# Interface mutations in a minibinder against a Gemmiger helix-turn-helix protein

The starting design was a 94-residue minibinder of three helices, modelled against a helix-turn-helix domain-containing protein from Gemmiger. All structures and binding outcomes described here came from computation, and none was measured.

Target sequence, possibly one domain of the protein: LQKDNAADIKIKRAYPIGDKASSIGYALFHFYRKEVAMKLGEKIKLVRKHRGLTQRELGERLHLDGNAANRIAQYESGFRTPKEDRIQEIARVLNVRKENFFTRAETPEDIIRTLIWYDWEHDCGGSVPIDAILLFDNFEEVGCFLKEWYSQKKRLRTRKIIKAKYLEWMLQWPTEKENN

Starting binder sequence: MRRVFRRILRRFKRAYRRSLRRLRRRGLARYPYPVLLMDLIFLYDAVREIREAEEERERREGGRPLTEEEVEEIIERHVREAERLAEEFFRAEE

Backbone model:
């Protein structure tokens, strides 16, 4: 009884889970970090503008020597990359969680944060991809985080919150009261 | 969510469960997170493209949903691209 068609065979082969999938998945993650993820400087600029700060004002709050505005401009363009202790200080001054400025995949929280940022950058239409992801019951370790994200995205899509408020939620996520 | 769409997702879900059970029998406690993340990104992109294609179909042809074959072709294309990128990455690391 041949139930498999060519597309079914290719789908099974090409959604690689197991030993071979592990090698491909790690390769794709490294490519993602280098080439696809929103760059640190782009995130700094987004959050600075969200806080209503000029480059000069951010640099002054960081107590940068010399031309503070130029130093922030260099971080934002990627010409200069701040070290981790500087990134932490930037997050503190901008009042956001420092994890927003890193692309990691070491915890369930990291996975959801990365998906949230990916969706921020790439989604034009709504919550349908999140709905589909929720159908995977193998995601129990991230399931509650996915449901929280879906709820916030629905509020945005149905205009119960504006984009700036959605961004504020994602920059502060997870919160103590929402971290159930 | 369309019936064909849900059927394709059920196939992905079954394959994922099968691999996870195999990993657990070999003593691994959980699916590696970098791999899981890329699987979720892949799924996100495929689903987004399917939705976009259905919306374009609606504007042109009165909303006929994509056939199962059309959905499978989109998924296959995403899979081929993932394999290509993985090969490119491995060669660059050598």
């Amino acid at each position: 009884l041949q139930k498999d068609n060519a597309a079914d065979i290719k789908i099974k082969r090409a959604y690689p889970i197991g030993d071979k999938a592990s090698s491909i998945g790690y390769a794709l993650f490294h490519f993602y970090r280098k080439e696809v993820a929103m760059k640190l400087g782009e995130k700094i600029k987004l959050v600075r503008k969200h806080r209503g700060l000029t480059q000069r004002e951010l640099g002054e709050r960081l107590h940068l020597d010399g031309n503070a505005a130029n130093r922030i401009a260099q971080y934002e363009s990627g010409f200069r990359t701040p070290k981790e202790d500087r990134i932490q200080e930037i997050a503190r001054v901008l009042n956001v969680r420092k994890e927003n400025f890193f692309t990691r995949a070491e915890t369930p929280e990291d996975i959801i944060r990365t998906l949230i940022w990916y969706d921020w950058e790439h989604d034009c239409g709504g919550s349908v991809p999140i709905d589909a992801i929720l159908l995977f019951d193998n995601f129990e370790e991230v399931g509650c985080f996915l449901k929280e994200w879906y709820s916030q995205k629905k509020r945005l899509r149905t205009r119960k919150i504006i984009k700036a408020k959605y961004l504020e939620w994602m920059l502060q996520w997870p919160t103590e009261k929402e971290n159930n | 969510m369309r019936r064909v769409f849900r059927r394709i997702l059920r196939r992905f879900k079954r394959a994922y469960r099968r691999s996870l059970r195999r990993l657990r029998r070999r003593g691994l406690a959980r699916y590696p997170y970098p791999v899981l993340l890329m699987d979720l990104i892949f799924l996100y992109d495929a689903v987004r493209e399917i939705r976009e294609a259905e919306e374009e179909r609606e504007r042109r042809e009165g909303g006929r949903p994509l056939t199962e074959e059309e959905v499978e072709e989109i998924i296959e294309r995403h899979v081929r691209e993932a394999e290509r990128l993985a090969e490119e990455f491995f060669r660059a690391e050598e």

The binder's second helix lay across a largely hydrophobic surface that included target Phe29, Ile111, Leu115 and Tyr118. On this helix, Tyr44 and Asp45 formed hydrogen bonds to target Asp119 and Tyr118, respectively. The first helix reached target Ala132, Leu135 and Phe136, while the third ran along the target from Ser23 to Phe31. Each round mutated the best design so far, termed the current lead.

## Round 1: phenylalanine in place of Tyr33, glutamate in place of Phe89

With phenylalanine in place of Tyr33 and glutamate in place of Phe89, the design was expected to be a much weaker binder. Tyr33 had rested against target Glu106, Thr107, Pro108 and Ile111, and Phe89 against target Ala27 and His30. The variant could not be placed reliably, and either the missing hydroxyl or the exchange of a ring for a charge may have been responsible.

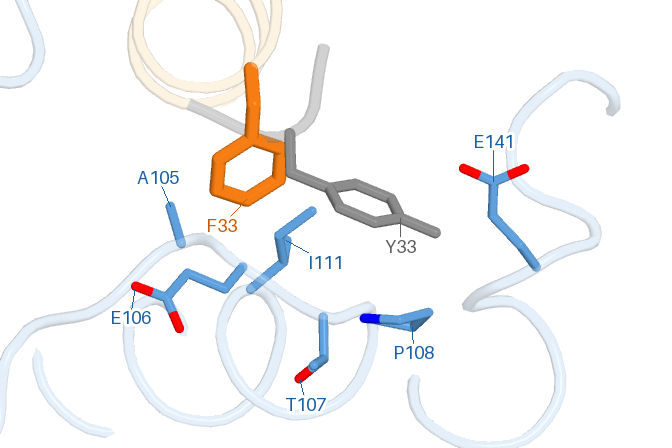
Phenylalanine (orange) in place of Tyr33 (gray), overlaid on the lead's pose, with target residues including Glu106, Pro108 and Ile111 in blue. These views use one predicted model apiece and draw its polar contacts as dashes; the text counts only contacts that most of the models share.

## Round 2: glutamate in place of Ile41, phenylalanine in place of Tyr44

Glutamate in place of Ile41, together with phenylalanine in place of Tyr44, had a strongly negative predicted effect. Ile41 had covered target Leu115 and Tyr118, while Tyr44 had hydrogen-bonded to target Asp119. No dependable complex emerged. Burying a carboxylate is generally costly, and phenylalanine lacks tyrosine's hydroxyl, so both mutations were plausible causes.

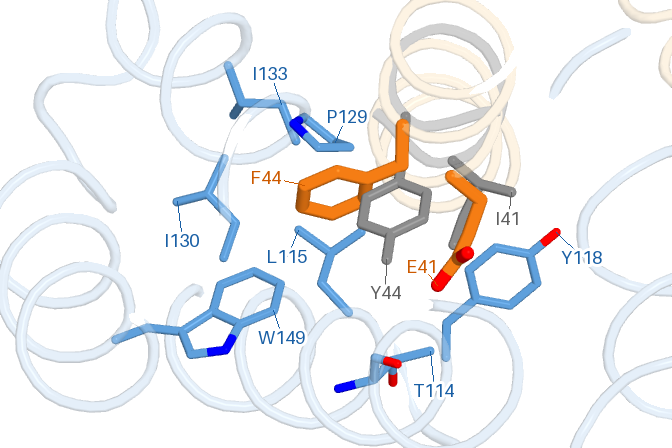
Glutamate in place of Ile41 and phenylalanine in place of Tyr44, overlaid on the lead's pose near target Leu115, Tyr118 and Pro129.

## Round 3: isoleucine in place of Met38, glutamate in place of Phe90

A much weaker binder was expected from isoleucine in place of Met38 and glutamate in place of Phe90. Met38 had nestled among target Leu28, Phe29 and Tyr32, and Phe90 had lain over target Ser23 and Ala27. Altered shape at one site or charge at the other may have spoiled this packing, although the variant's position was too uncertain to tell.

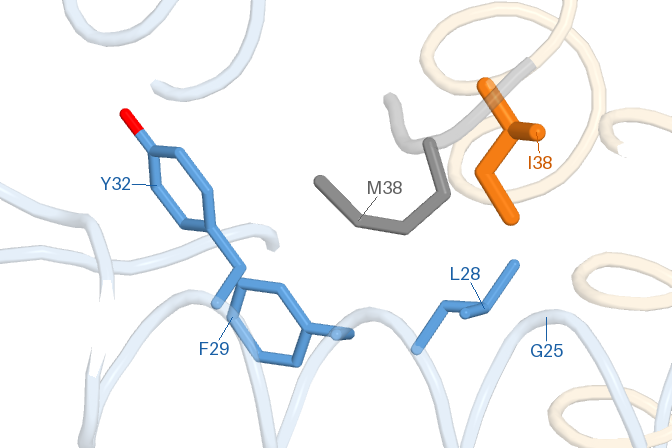
Isoleucine in place of Met38, overlaid on the lead's pose beside target Leu28, Phe29 and Tyr32.

## Round 4: histidine in place of Tyr31, threonine in place of Pro34

The predicted effect of histidine in place of Tyr31 and threonine in place of Pro34 was sharply negative. Tyr31, in a loop, had only grazed target Ile17 and Ala21, whereas Pro34 had sat against target Phe29 and Ala105. Proline may have helped shape the start of the second helix, but there was no trustworthy model of the variant with which to check this.

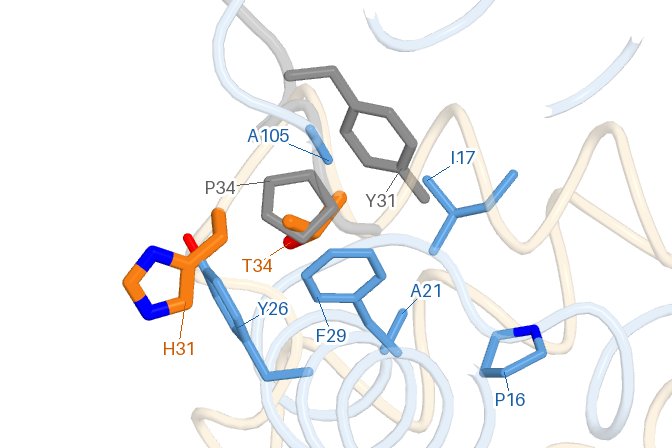
Histidine in place of Tyr31 and threonine in place of Pro34, overlaid on the lead's pose near target Ile17, Ala21, Phe29 and Ala105.

## Round 5: glycine in place of Leu23, tyrosine in place of Leu37

Glycine in place of Leu23 and tyrosine in place of Leu37 were expected to make a far weaker binder. Leu23 had made no lasting contact, but Leu37 had fitted among target Phe29, Ile111, Thr114 and Leu115. The binding mode was left unresolved. Tyrosine may have been too bulky for that pocket, and glycine may have loosened the first helix.

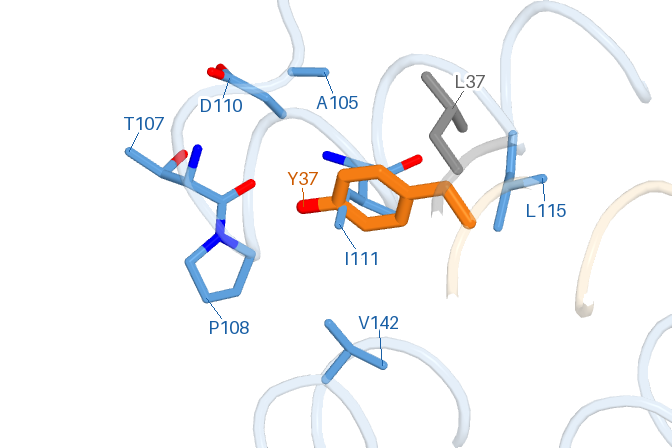
Tyrosine in place of Leu37, overlaid on the lead's pose near target Ala105, Ile111 and Leu115.

## Round 6: arginine in place of Lys13, glutamate in place of Arg22

For arginine in place of Lys13 and glutamate in place of Arg22, the predicted effect was large and negative. Lys13 had hydrogen-bonded to the backbone of target Leu135 and leaned on target Phe136, while Arg22 had no regular partner on the target. The variant had no reliable placement, and the old contacts did not readily explain so large a loss.

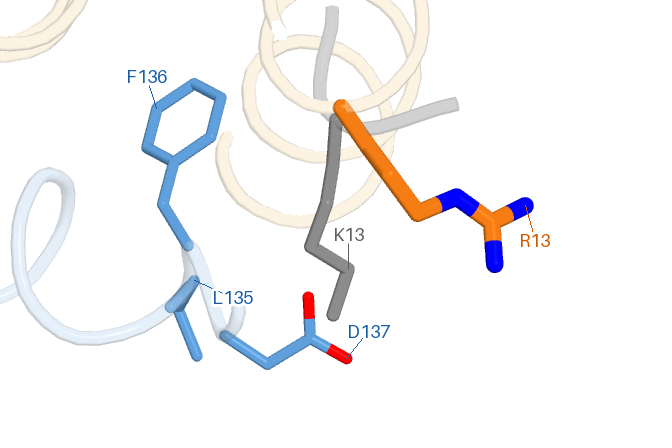
Arginine in place of Lys13, overlaid on the lead's pose beside target Leu135, Phe136 and Asp137.

## Round 7: valine in place of Leu37, threonine in place of Leu40

The variant with valine in place of Leu37 and threonine in place of Leu40 was expected to be a much weaker binder. The leucines, one helical turn apart, had both touched target Leu115. No convincing arrangement was found, perhaps because the shorter side chains, one of them polar, left this hydrophobic surface poorly covered.

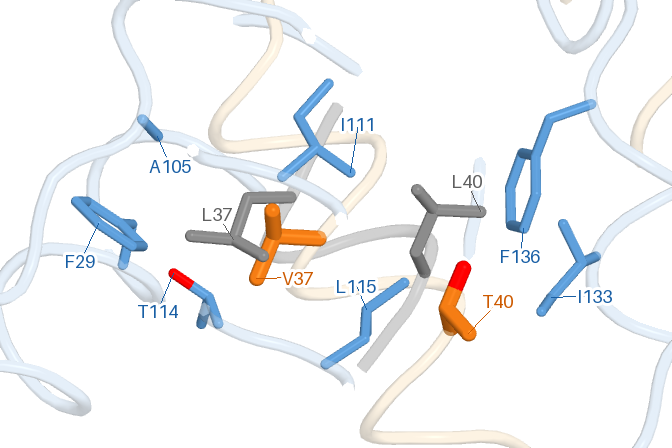
Valine in place of Leu37 and threonine in place of Leu40, with target Phe29, Ile111, Leu115 and Phe136.

## Round 8: phenylalanine in place of Met38, valine in place of Ala86

Pairing phenylalanine in place of Met38 with valine in place of Ala86 gave a strongly negative predicted effect. Met38 had met target Leu28, Phe29 and Tyr32, and Ala86 had met target Ile24. Both mutations added bulk against the same stretch of the target, suggesting crowding, though the model was too doubtful to show it.

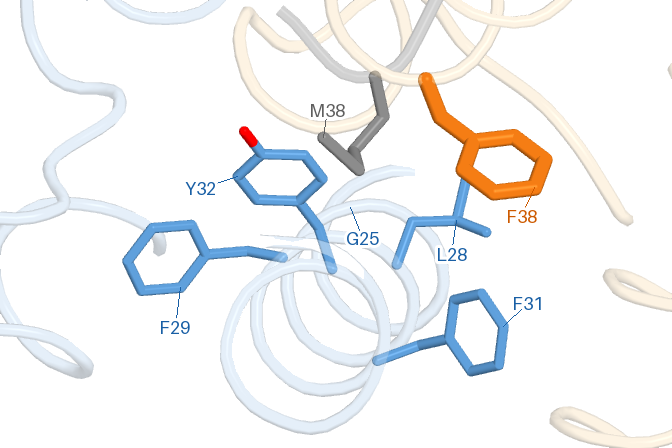
Phenylalanine in place of Met38, with target Leu28, Phe29, Phe31 and Tyr32.

## Round 9: threonine in place of Tyr33, isoleucine in place of Met38

Threonine in place of Tyr33 and isoleucine in place of Met38 were expected to yield a far weaker binder. The binder sat differently: position 33 left the patch around target Pro108 to hydrogen-bond with target Asp119 and touch Lys153, while position 38 traded target Leu28, Phe29 and Tyr32 for Tyr150. The new contacts apparently did not make up for the old ones.

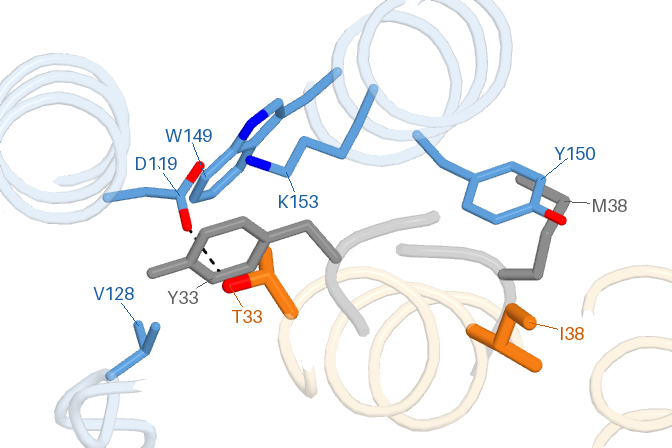
Threonine in place of Tyr33 and isoleucine in place of Met38, with the binders overlaid near target Asp119, Tyr150 and Lys153.

## Round 10: aspartate in place of Tyr44, histidine in place of Phe89

The predicted effect was heavily negative with aspartate in place of Tyr44 and histidine in place of Phe89. Tyr44 had engaged target Tyr118, Asp119 and Pro129, and Phe89 had met target Ala27 and His30. Although no clear pose resulted, aspartate would have removed the ring and brought a like charge toward target Asp119. The starting design remained the current lead.

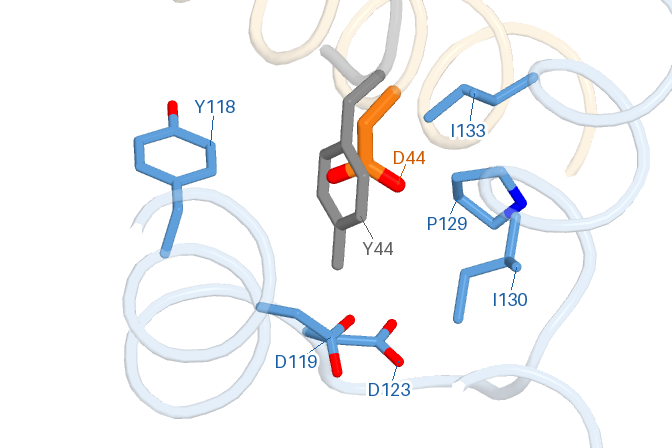
Aspartate in place of Tyr44, overlaid on the lead's pose near target Tyr118, Asp119 and Pro129.

## Round 11: arginine in place of Leu9, phenylalanine in place of Glu93

With arginine in place of Leu9 and phenylalanine in place of Glu93, the design was expected to be a much stronger binder, and it became the current lead. On the first helix, position 9 exchanged target Ala132 for Leu135. At the end of the third, Glu93 had lacked a stable contact, whereas Phe93 settled against target Lys10, Ile11 and Tyr15.

The binder also shifted, bringing its Tyr44 onto target Val128 and taking its Phe89 off target Ala27. The new ring plausibly supplied an additional hydrophobic anchor, but its contribution could not be separated from the arginine's.

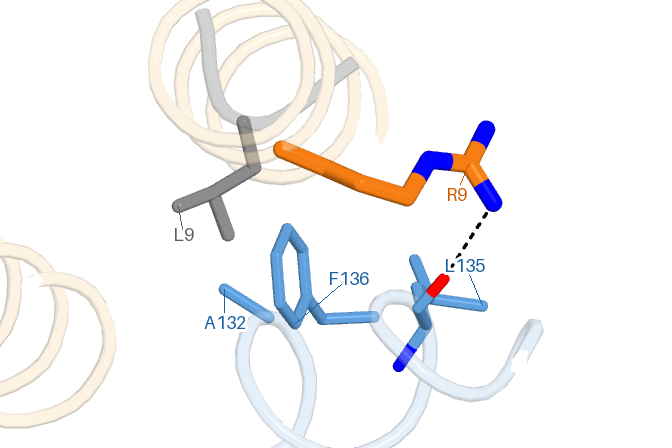
Arginine in place of Leu9, with the binders overlaid near target Ala132, Leu135 and Phe136.

## Round 12: arginine in place of Tyr44, phenylalanine in place of Val47

Arginine in place of Tyr44 and phenylalanine in place of Val47 had a strongly negative predicted effect. In the current lead, Tyr44 touched target Tyr118 and Val128 and hydrogen-bonded to Asp119, while Val47 met target Pro129. The variant could not be positioned with confidence. Arginine could in principle pair with that aspartate, but lost aromatic packing or extra bulk at position 47 may have mattered more.

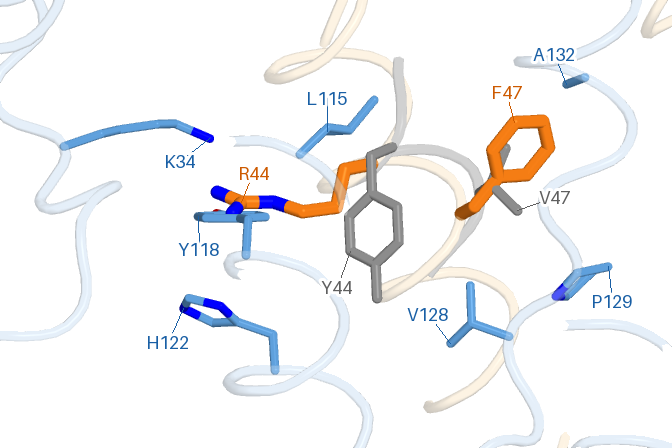
Arginine in place of Tyr44 and phenylalanine in place of Val47, overlaid on the lead's pose near target Tyr118, Val128 and Pro129.

## Round 13: leucine in place of Phe5, arginine in place of Pro32

A stronger binder was expected from leucine in place of Phe5 and arginine in place of Pro32, and both were carried into the current lead. Phe5 had contacted target Pro129, Asp131 and Ala132, whereas Leu5 lay against Asp131 and Leu135. Pro32 had no persistent contact, and Arg32 only brushed target Glu141. Binder Leu36 also gained packing against target Ile111. A closer hydrophobic fit, mild charge attraction or a freer backbone could each have helped.

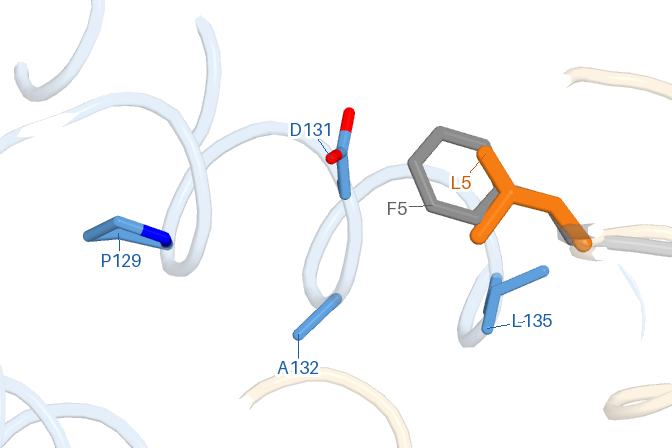
Leucine in place of Phe5, with target Pro129, Asp131, Ala132 and Leu135.

## Round 14: tyrosine in place of Leu37, glutamine in place of Glu94

The predicted effect of tyrosine in place of Leu37 and glutamine in place of Glu94 was negative. Tyr37 retained target Ile111, Thr114 and Leu115 but lost Phe29, and position 94 gave up a faint contact with target Lys10. As the binder shifted, its Lys13 parted from target Phe139 and its Ile41 from target Val36. As in round 5, the larger side chain may have fitted the pocket poorly.

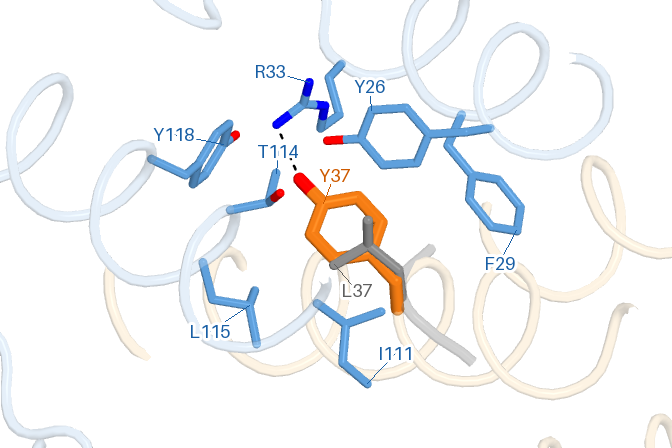
Tyrosine in place of Leu37, with target Phe29, Ile111, Thr114 and Leu115.

## Round 15: valine in place of Met38, glutamine in place of Phe89

Valine in place of Met38 and glutamine in place of Phe89 had an essentially neutral predicted effect, and neither was kept. Position 38 moved from target Phe29 and Tyr32 to Leu28 and Phe31, and position 89 from target Ile11 and Leu28 to Ala27 and Leu28. Binder Pro34, Val35 and Phe42 picked up target Tyr15, Leu28 and Phe31, respectively, while binder Leu36 lost target Ile111. Gains and losses may have roughly cancelled.

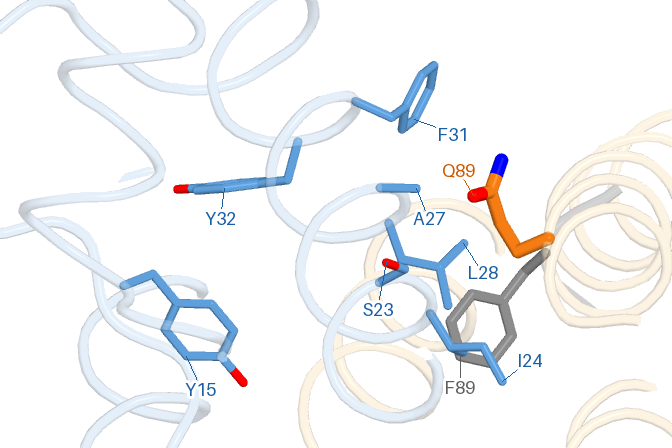
Glutamine in place of Phe89, with target Tyr15, Ala27, Leu28 and Phe31.

## The resulting design

The best design overall carried leucine in place of Phe5, arginine in place of Leu9, arginine in place of Pro32 and phenylalanine in place of Glu93. Its interface was modelled with confidence, and it was expected to be a much stronger binder than the starting design.

Final binder sequence: MRRVLRRIRRRFKRAYRRSLRRLRRRGLARYRYPVLLMDLIFLYDAVREIREAEEERERREGGRPLTEEEVEEIIERHVREAERLAEEFFRAFE

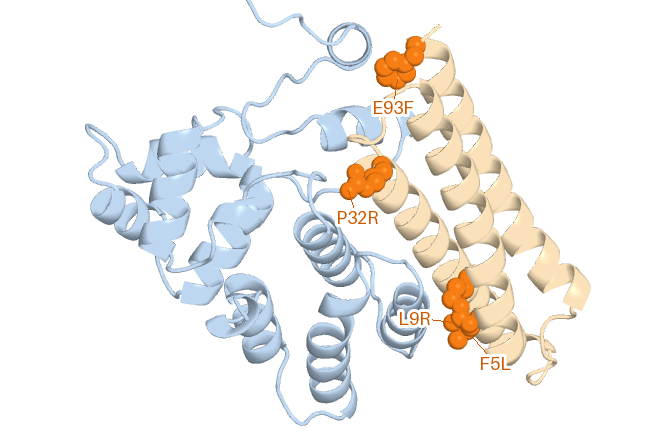
The whole complex, with the target in pale blue, the binder in pale orange and the side chains that differ from the start as orange spheres.

## What the predictions favored

The predictions favored a hydrophobic face on the binder's second helix, with Leu37, Leu40 and Ile41 gathered around target Leu115. Tyrosines flanked it: binder Tyr33 lay on target Pro108 and hydrogen-bonded to Glu141, and binder Tyr44 lay on target Tyr118 and hydrogen-bonded to Asp119. In the final model, binder Asp45 and Arg30 added salt bridges to target Lys34 and Asp8, and binder Lys13 bonded to the backbone of target Asn138.

Beyond this core, the favored combination placed an aromatic ring at binder position 93 against target Ile11, leucine and arginine at positions 5 and 9 against target Leu135, and arginine at position 32 near target Glu141. Positions 38 and 89 accepted valine and glutamine together in the final lead, although other replacements there had fared poorly in the starting design.

The predictions disfavored variants with a larger or smaller residue at position 37, polarity or charge at 40 or 41, or a replacement for Lys13, Tyr33, Pro34 or Tyr44. Because every mutation was tried alongside another, these preferences remained inferences, best supported at positions 33, 37 and 44, where different replacements all accompanied weaker predicted binding.